Client: The target is a polyketide cyclase from Chloroflexi bacterium RBG_16_68_14, with this sequence: MPTIPFQTQINAPPEKVFAYVADLQKHPEWSHIEEMKKTSDGAVGVGSTYESRGKNLGMTTTDKIEVTEYQSNQRIGWRSRGGFGMQFNWSFEVQPQGDGTLLIERFEPPSGAIANLIGRFAQKSTVTAIQEGLARIKEKLEESARCLF

The starting minibinder is: MEEKYTEEELKEHLKQLKQLTKIVVADLKTNPDKKDKDKMVKNMFEVFKYMKKKVREVNNPELEKMWLEIYEEFVKELKKLGIDTEDLEEELQ

Structure prediction before any mutation:
Amino acid sequence: MPTIPFQTQINAPPEKVFAYVADLQKHPEWSHIEEMKKTSDGAVGVGSTYESRGKNLGMTTTDKIEVTEYQSNQRIGWRSRGGFGMQFNWSFEVQPQGDGTLLIERFEPPSGAIANLIGRFAQKSTVTAIQEGLARIKEKLEESARCLF
Amino acid sequence: MEEKYTEEELKEHLKQLKQLTKIVVADLKTNPDKKDKDKMVKNMFEVFKYMKKKVREVNNPELEKMWLEIYEEFVKELKKLGIDTEDLEEELQ
Repeated sequence: MPTIPFQTQINAPPEKVFAYVADLQKHPEWSHIEEMKKTSDGAVGVGSTYESRGKNLGMTTTDKIEVTEYQSNQRIGWRSRGGFGMQFNWSFEVQPQGDGTLLIERFEPPSGAIANLIGRFAQKSTVTAIQEGLARIKEKLEESARCLF
Repeated sequence: MEEKYTEEELKEHLKQLKQLTKIVVADLKTNPDKKDKDKMVKNMFEVFKYMKKKVREVNNPELEKMWLEIYEEFVKELKKLGIDTEDLEEELQ
């Protein structure tokens, strides 16, 4: 099933936007994730792994993350595996838009009994968290762009 | 290949299961929609079945006891609400 992507326009160059969002260890700067630590060696790319910790529905969760797509200055996709063995697929994509950037975040939830329960109680809060995260990313990147004057 | 979890990860998953159980029971107490409640109960038993399998794969009696305590409390709460669980309990065994 296709999912409507979440998006925001950012007054910063696409390369700068991509560099920020593709640095997954910066998640705590803009999301509710409390820690994000790279667990693989080398530069980010397909196969890079991370471990994250945060709270969802009042529960501390620890997720294992693997980068599944990587196109420099365009797109990063990753899989997270967390509580109850659930797997989520996420991505950021950047597209030039005028003098700035369209940042697109996509979220593909799992299916099945566990997902149905979690979705029933967490869908609204997840949508809100994504929208707030995009707003914070925009604020940080536009603040940095202004400082170059 | 199936995902394998460490004992530490499974203990975390069991804490999450306990919290999920509390959330579901709270909803069942006030939810007027019988079909939605039946679906949630069925889905919860699928979650317990999955977690039972994963806990047994690591062969740790402490984790098995944690699973059982959470399960028994859930069934107890369902019985207080008048929800018949016998068929679903048999499927778990």

Consultant: All the structures and changes in binding discussed here come from computation, not from measurement.

Client: What does the first step, L20S in the binder's first helix, do?

Consultant: It is predicted to destabilize the complex greatly. Leu20 rests against the target's Phe84, whereas the serine variant cannot be placed on the target with confidence. A small polar side chain probably leaves that aromatic ring without the hydrophobic cover it needs. Leucine stays.

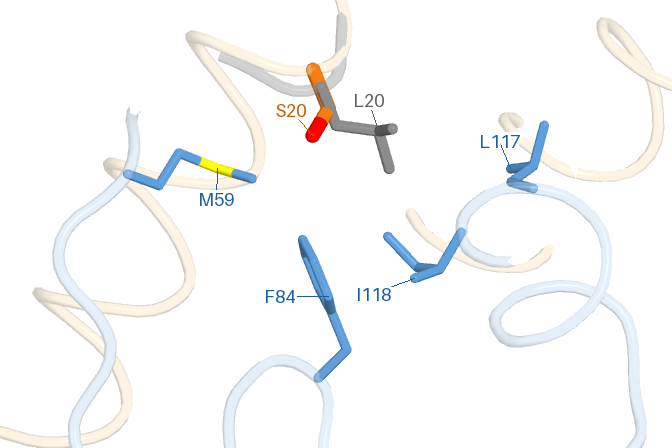
L20S, with the variant overlaid on the earlier pose near target Met59, Phe84, Leu117 and Ile118, showing the old side chain in gray, the new in orange and the target in blue. In every panel, a dashed line is a polar contact in that particular model; some don't hold up in repeat predictions, and the text doesn't count them.

Client: What about D38A, in the second helix?

Consultant: Predicted stability is essentially unchanged. Neither aspartate nor alanine makes lasting contact with the target, so this charge seems to matter little to the interface. The mutation is not kept.

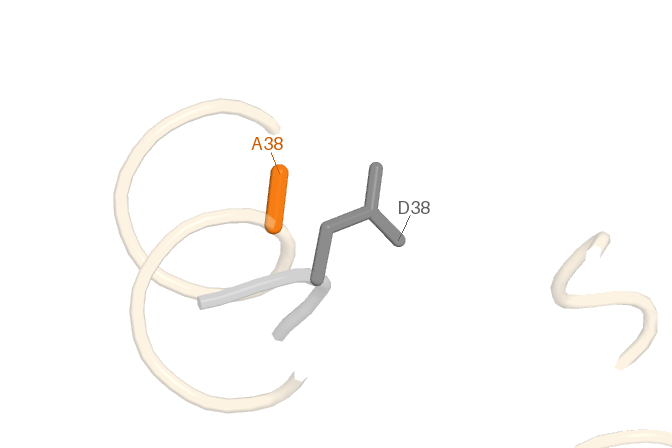
D38A, with no target residue near enough to draw.

Client: And Q16N, in the first helix?

Consultant: This is predicted to stabilize the complex substantially. Gln16 lies against the target's Met59 and Phe84. Asparagine, one carbon shorter, keeps Met59, gives up Phe84 and hydrogen bonds to the backbone of Thr60. The binder's Glu12 also gains hydrogen bonds to target Thr62, and its Gln19 to the backbone of Leu57, although its Tyr5 stops leaning on Gly85. The shorter amide may let the helix settle along the target's strand. This becomes the best design so far.

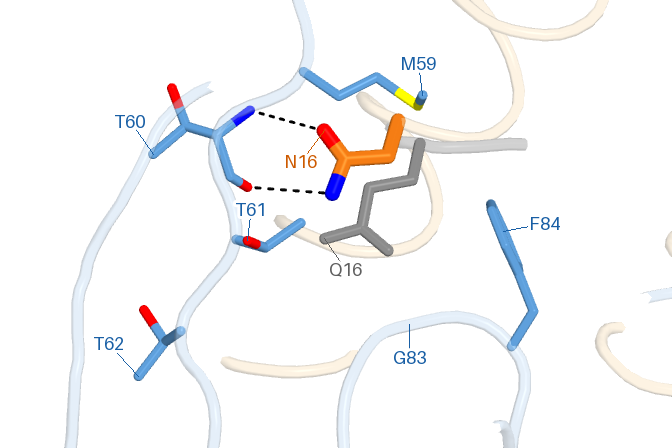
Q16N beside target Met59, Thr60, Thr61, Thr62, Gly83 and Phe84.

Client: How does D36W, in the second helix, compare with that design?

Consultant: A large destabilization is predicted. Asp36 forms a salt bridge with the target's Arg120. Tryptophan lies against Arg120 and Phe121 but cannot pair with the charge, and the added surface apparently fails to compensate. Aspartate is retained.

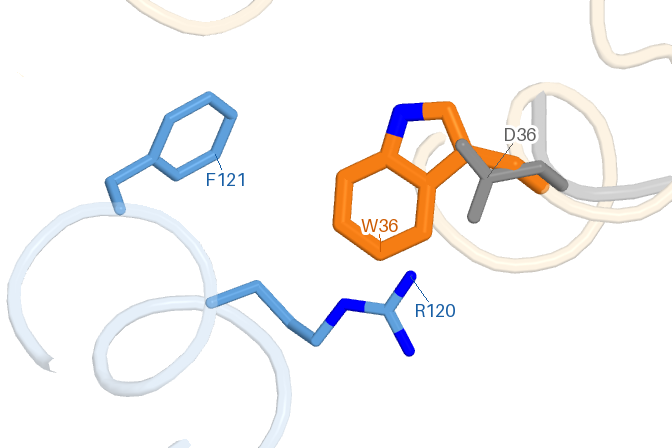
D36W with target Arg120 and Phe121.

Client: What happens with E46W, further along that helix?

Consultant: The complex is predicted to be much less stable. Glu46 sits against the target's Ala113, and with tryptophan no reliable binding arrangement emerges. The bulky ring may not fit beside that target helix, though there are no dependable contacts to confirm it. Glu46 remains.

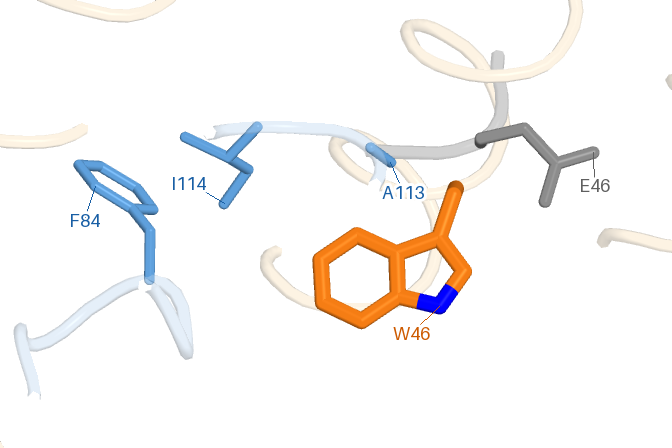
E46W near target Phe84, Ala113 and Ile114.

Client: And N31H, in the loop after the first helix?

Consultant: It is predicted to destabilize the complex strongly. Asn31 only grazes the target's Arg120, while histidine hydrogen bonds to it, and the binder's Met40 loses contact with Phe121. The new bond might disturb the packing around the arginine, but the contacts do not readily explain so large a loss. The mutation is dropped.

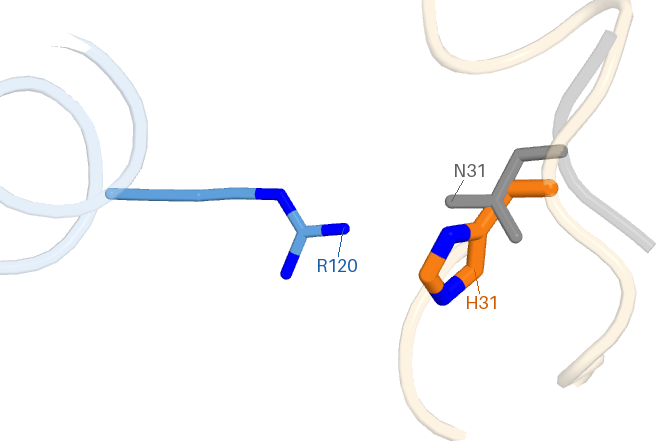
N31H with target Arg120.

Client: What does H13Q do, in the first helix?

Consultant: The prediction is a more stable complex. His13 by now only brushes the target's Gly83 and Phe84. Glutamine fits against Gly83 and hydrogen bonds to the Phe84 backbone, while the binder's Tyr5 gains a bond to the Gly82 backbone. A flexible side chain may suit this glycine-rich stretch, where the main chain is accessible. Gln13 joins Asn16 in the best design so far.

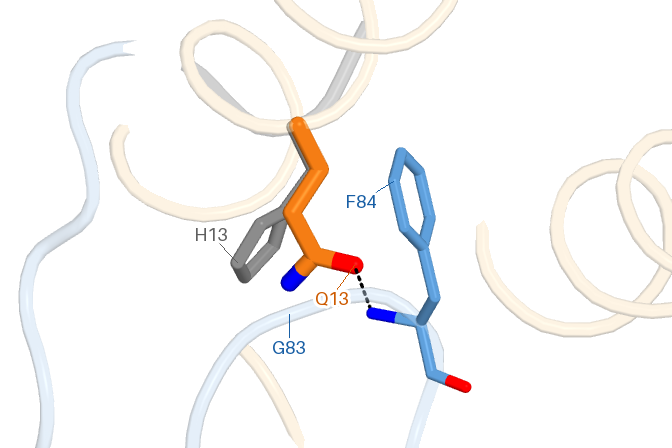
H13Q beside target Gly83 and Phe84.

Client: How about N43E, in the second helix?

Consultant: That is predicted to stabilize the complex. Both side chains touch the target's Ala113 and Leu117. Elsewhere, the binder's Val24 reaches Leu117, and its Asp27 loses a salt bridge to Arg120. Glutamate favors a helix more than asparagine does, which may improve the seating, but its own contacts do not explain the gain. Glu43 is carried forward with Gln13 and Asn16.

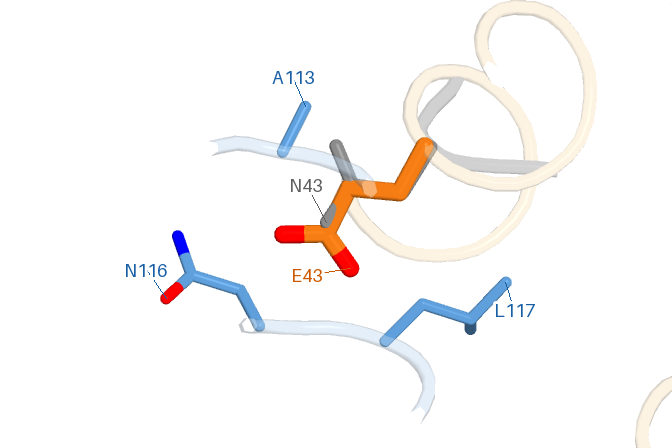
N43E with target Ala113, Asn116 and Leu117.

Client: What comes of M51K, also in the second helix?

Consultant: It is predicted to destabilize the complex markedly. Met51 nestles against the target's Phe84, whereas lysine hydrogen bonds to that residue's backbone. Other contacts rearrange: the binder's Glu9 gains a salt bridge to Arg81, its Tyr5 trades the Gly82 bond for contact with Arg81 and Gly85, and its Glu12 leaves Thr60. Putting a charge in place of hydrophobic cover on Phe84 is the likely cost. Methionine stays.

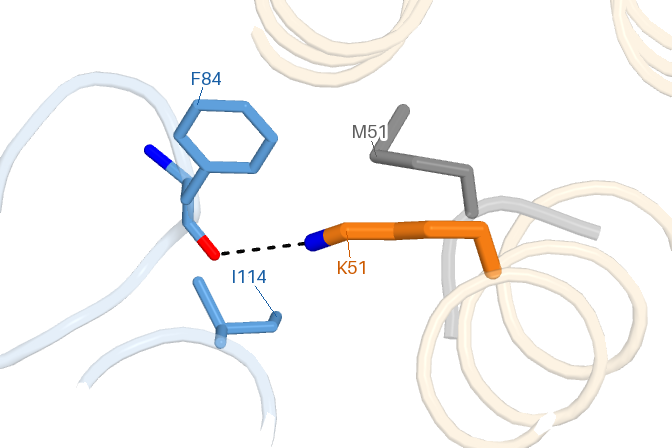
M51K near target Phe84 and Ile114.

Client: And V47L, one turn earlier?

Consultant: No real change in stability is predicted. Leucine touches the target's Phe84 and Ile114 just as valine does. The binder's Gln13 gains contact with Phe84, while its Val24 and Met40 lose Leu117. Either hydrophobic side chain seems to serve, and Val47 is kept.

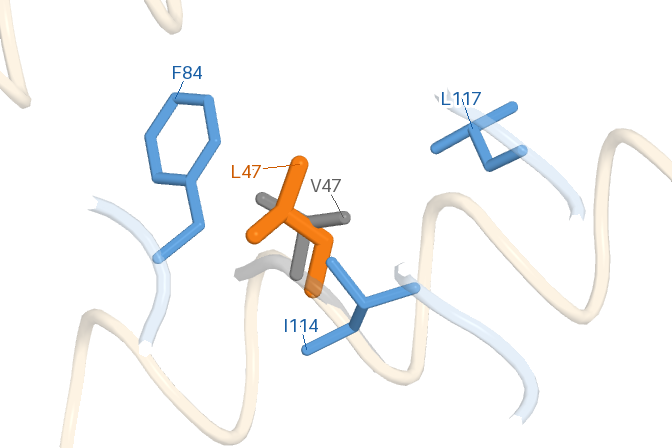
V47L among target Phe84, Ile114 and Leu117.

Client: What about Y5L, in the loop near the binder's N-terminus?

Consultant: The complex is predicted to be about as stable as before. Tyr5 hydrogen bonds to the backbone of the target's Gly82 and Gly85, and leucine has no persistent contact, so those bonds appear dispensable. The design keeps tyrosine.

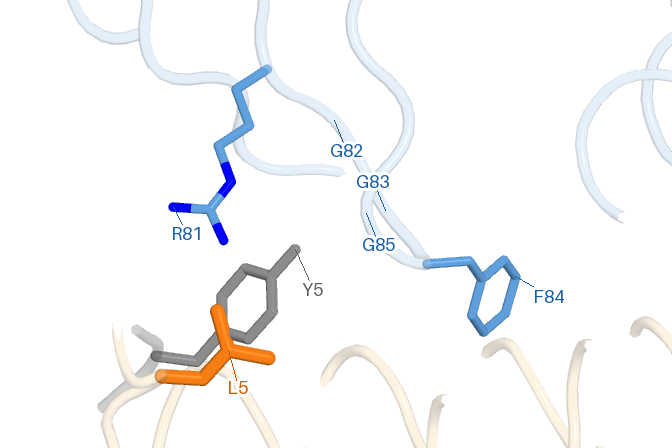
Y5L beside the target stretch from Arg81 to Gly85.

Client: And Y5S at the same position?

Consultant: Serine is predicted to destabilize the complex. Like leucine, it loses the glycine bonds, but here the binder's Gln13 also loses its hold on target Gly83 and Phe84. Since leucine is tolerated, a sizable side chain at position 5 may help support this end of the interface. Tyr5 remains.

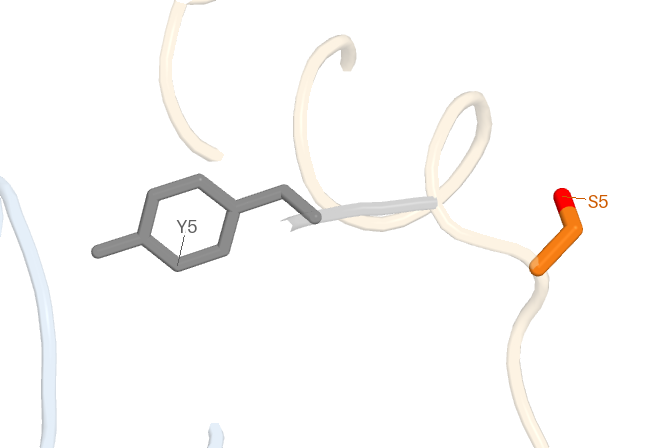
Y5S, with the old binder overlaid on the new pose and no target residue near enough to draw.

Client: How does I23K fare, in the first helix?

Consultant: It has little effect on predicted stability. Ile23 touches the target's Phe121, and lysine reaches both Phe121 and Leu57, plausibly through the hydrocarbon part of its side chain. The binder's Leu20 gains Phe121 as its Met40 loses it, and its Gln19 lets go of Leu57 and Gly58. These changes seem to cancel, and isoleucine stays.

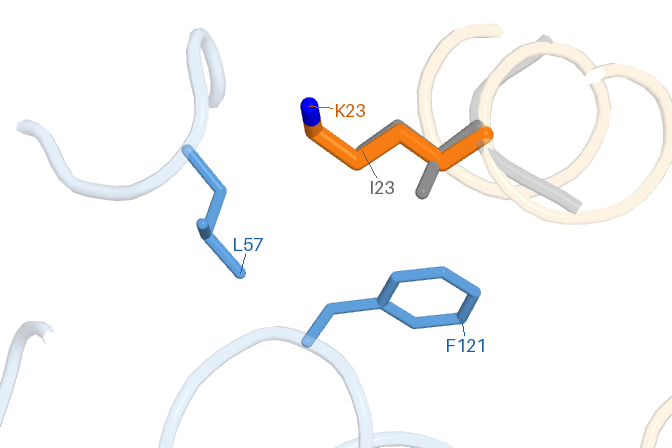
I23K with target Leu57 and Phe121.

Client: What does E43V do, in the second helix?

Consultant: A sharp drop in stability is predicted. Valine keeps the target's Ala113 and Leu117 and adds Asn116, and the salt bridge from binder Asp27 to Arg120 returns. However, the binder's Val24 loses Leu117 and its Tyr50 loses Ile114. Valine, like asparagine, is less suited to a helix than glutamate, and its branching near the backbone may shift the packing. Glu43 is retained.

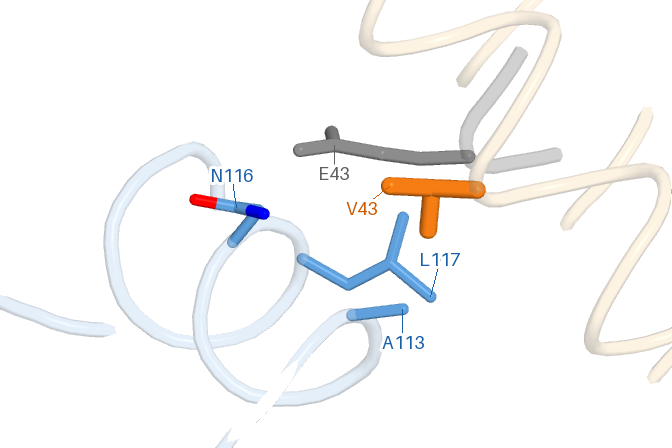
E43V with target Ala113, Asn116 and Leu117.

Client: And Q13D, in the first helix?

Consultant: This mutation is predicted to destabilize the complex. Aspartate preserves the contact with target Gly83 and the bond to the Phe84 backbone, and adds packing against Phe84, but the binder's Tyr5 loses its bond to Gly82. A short, negatively charged side chain may sit poorly among backbone carbonyls. Glutamine stays.

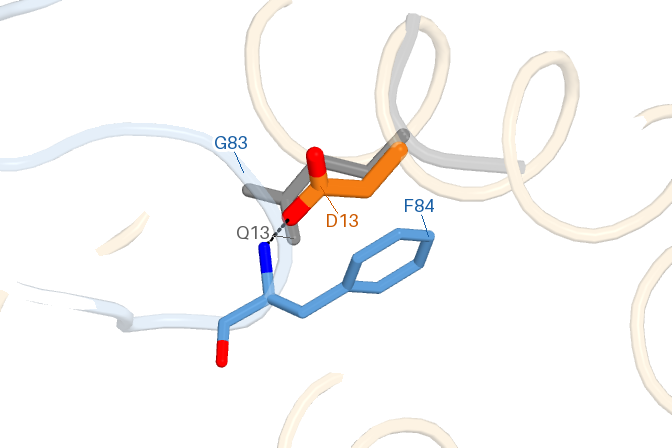
Q13D beside target Gly83 and Phe84.

Client: What about Y50F, in the second helix?

Consultant: Predicted stability holds roughly steady. Phenylalanine lies against the target's Phe84, Gly85 and Ile114 as tyrosine does, but loses the hydrogen bond to the Gly85 backbone. The hydroxyl therefore seems to add little. Tyr50 is kept.

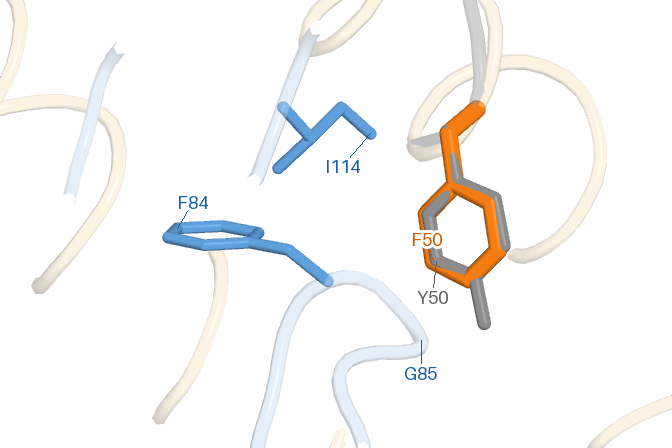
Y50F with target Phe84, Gly85 and Ile114.

Client: And Q13K, in the first helix?

Consultant: It is predicted to leave the complex about equally stable. Lysine only skims target Gly82, Gly83 and Phe84, losing glutamine's hydrogen bond, and the binder's Tyr5 loses its glycine bonds. The contacts do not explain this tolerance. Since aspartate keeps the Phe84 bond yet fares worse, length or charge may matter more than that bond. Gln13 remains.

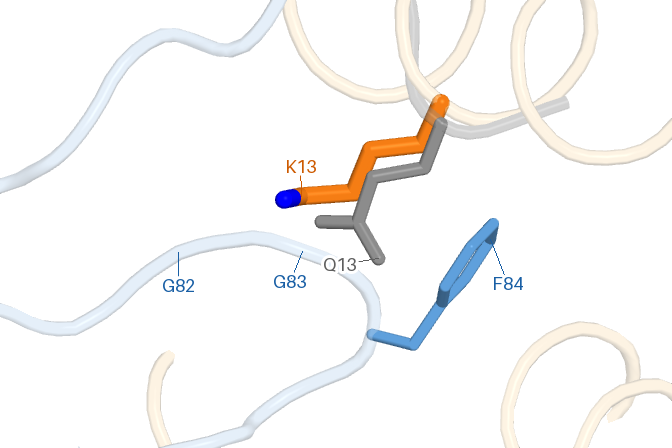
Q13K near target Gly82, Gly83 and Phe84.

Client: What happens with M40Y, in the second helix?

Consultant: It is predicted to destabilize the complex severely. Met40 fits against the target's Leu117, Arg120 and Phe121. Tyrosine touches these and Asn116 too, but the binder's Val24 loses Leu117 and its Glu12 loses contact with Thr60. A rigid ring may prop the surfaces apart where flexible methionine adapts. The mutation is not kept.

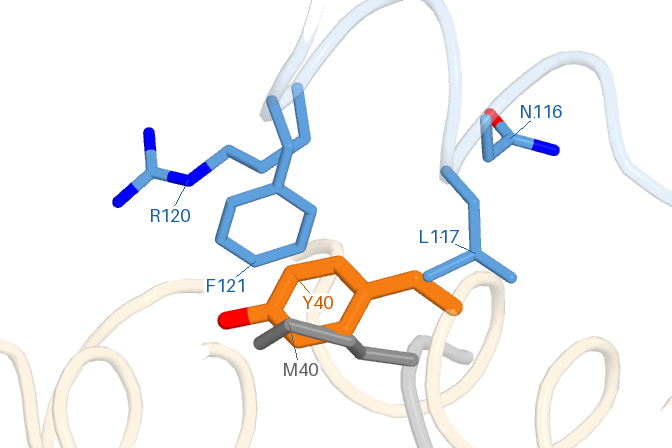
M40Y among target Asn116, Leu117, Arg120 and Phe121.

Client: Which design is best overall?

Consultant: The one carrying H13Q, Q16N and N43E, which is predicted, with a confidently modelled interface, to form a much more stable complex than the starting design. Its sequence is: MEEKYTEEELKEQLKNLKQLTKIVVADLKTNPDKKDKDKMVKEMFEVFKYMKKKVREVNNPELEKMWLEIYEEFVKELKKLGIDTEDLEEELQ

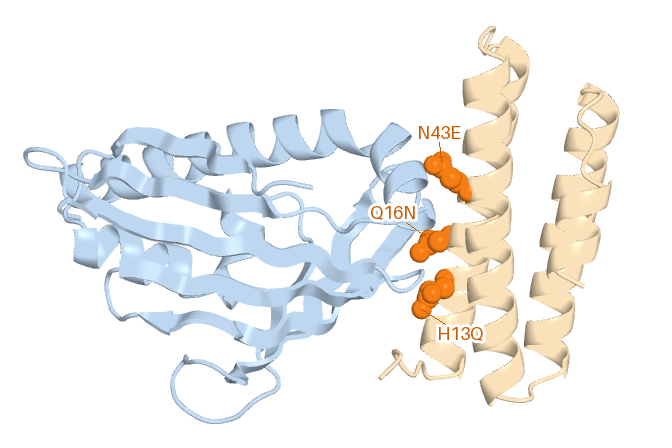
The whole final complex, with the target in pale blue, the binder in pale orange and the side chains that differ from the start as orange spheres.

Client: So what does this target want from a binder?

Consultant: The predictions favor hydrophobic cover over the target's Phe84 and the helical face bearing Ile114, Leu117, Ile118 and Phe121. The binder's Leu20, Met40 and Met51 appear especially important, with Leu17, Val24 and Met44 also lining that surface, though untested. Position 47 accepts valine or leucine, position 50 either tyrosine or phenylalanine, and position 23 even lysine.

Around that patch, they favor well-fitted polar side chains on the binder: Asn16 at the target's Thr60 backbone, a long one such as Gln13 by Gly83, Asp36 paired with Arg120, and Glu43 beside Ala113 and Leu117. Position 5 does better with a sizable residue than with serine.

They disfavor serine at 20 or lysine at 51, next to Phe84, and large aromatic rings at 36, 40 and 46, along the target's helix. Histidine at 31, valine at 43 and aspartate at 13 are also best avoided. An extra hydrogen bond or salt bridge is no guarantee of better predicted binding, particularly when the surrounding hydrophobic contacts are lost.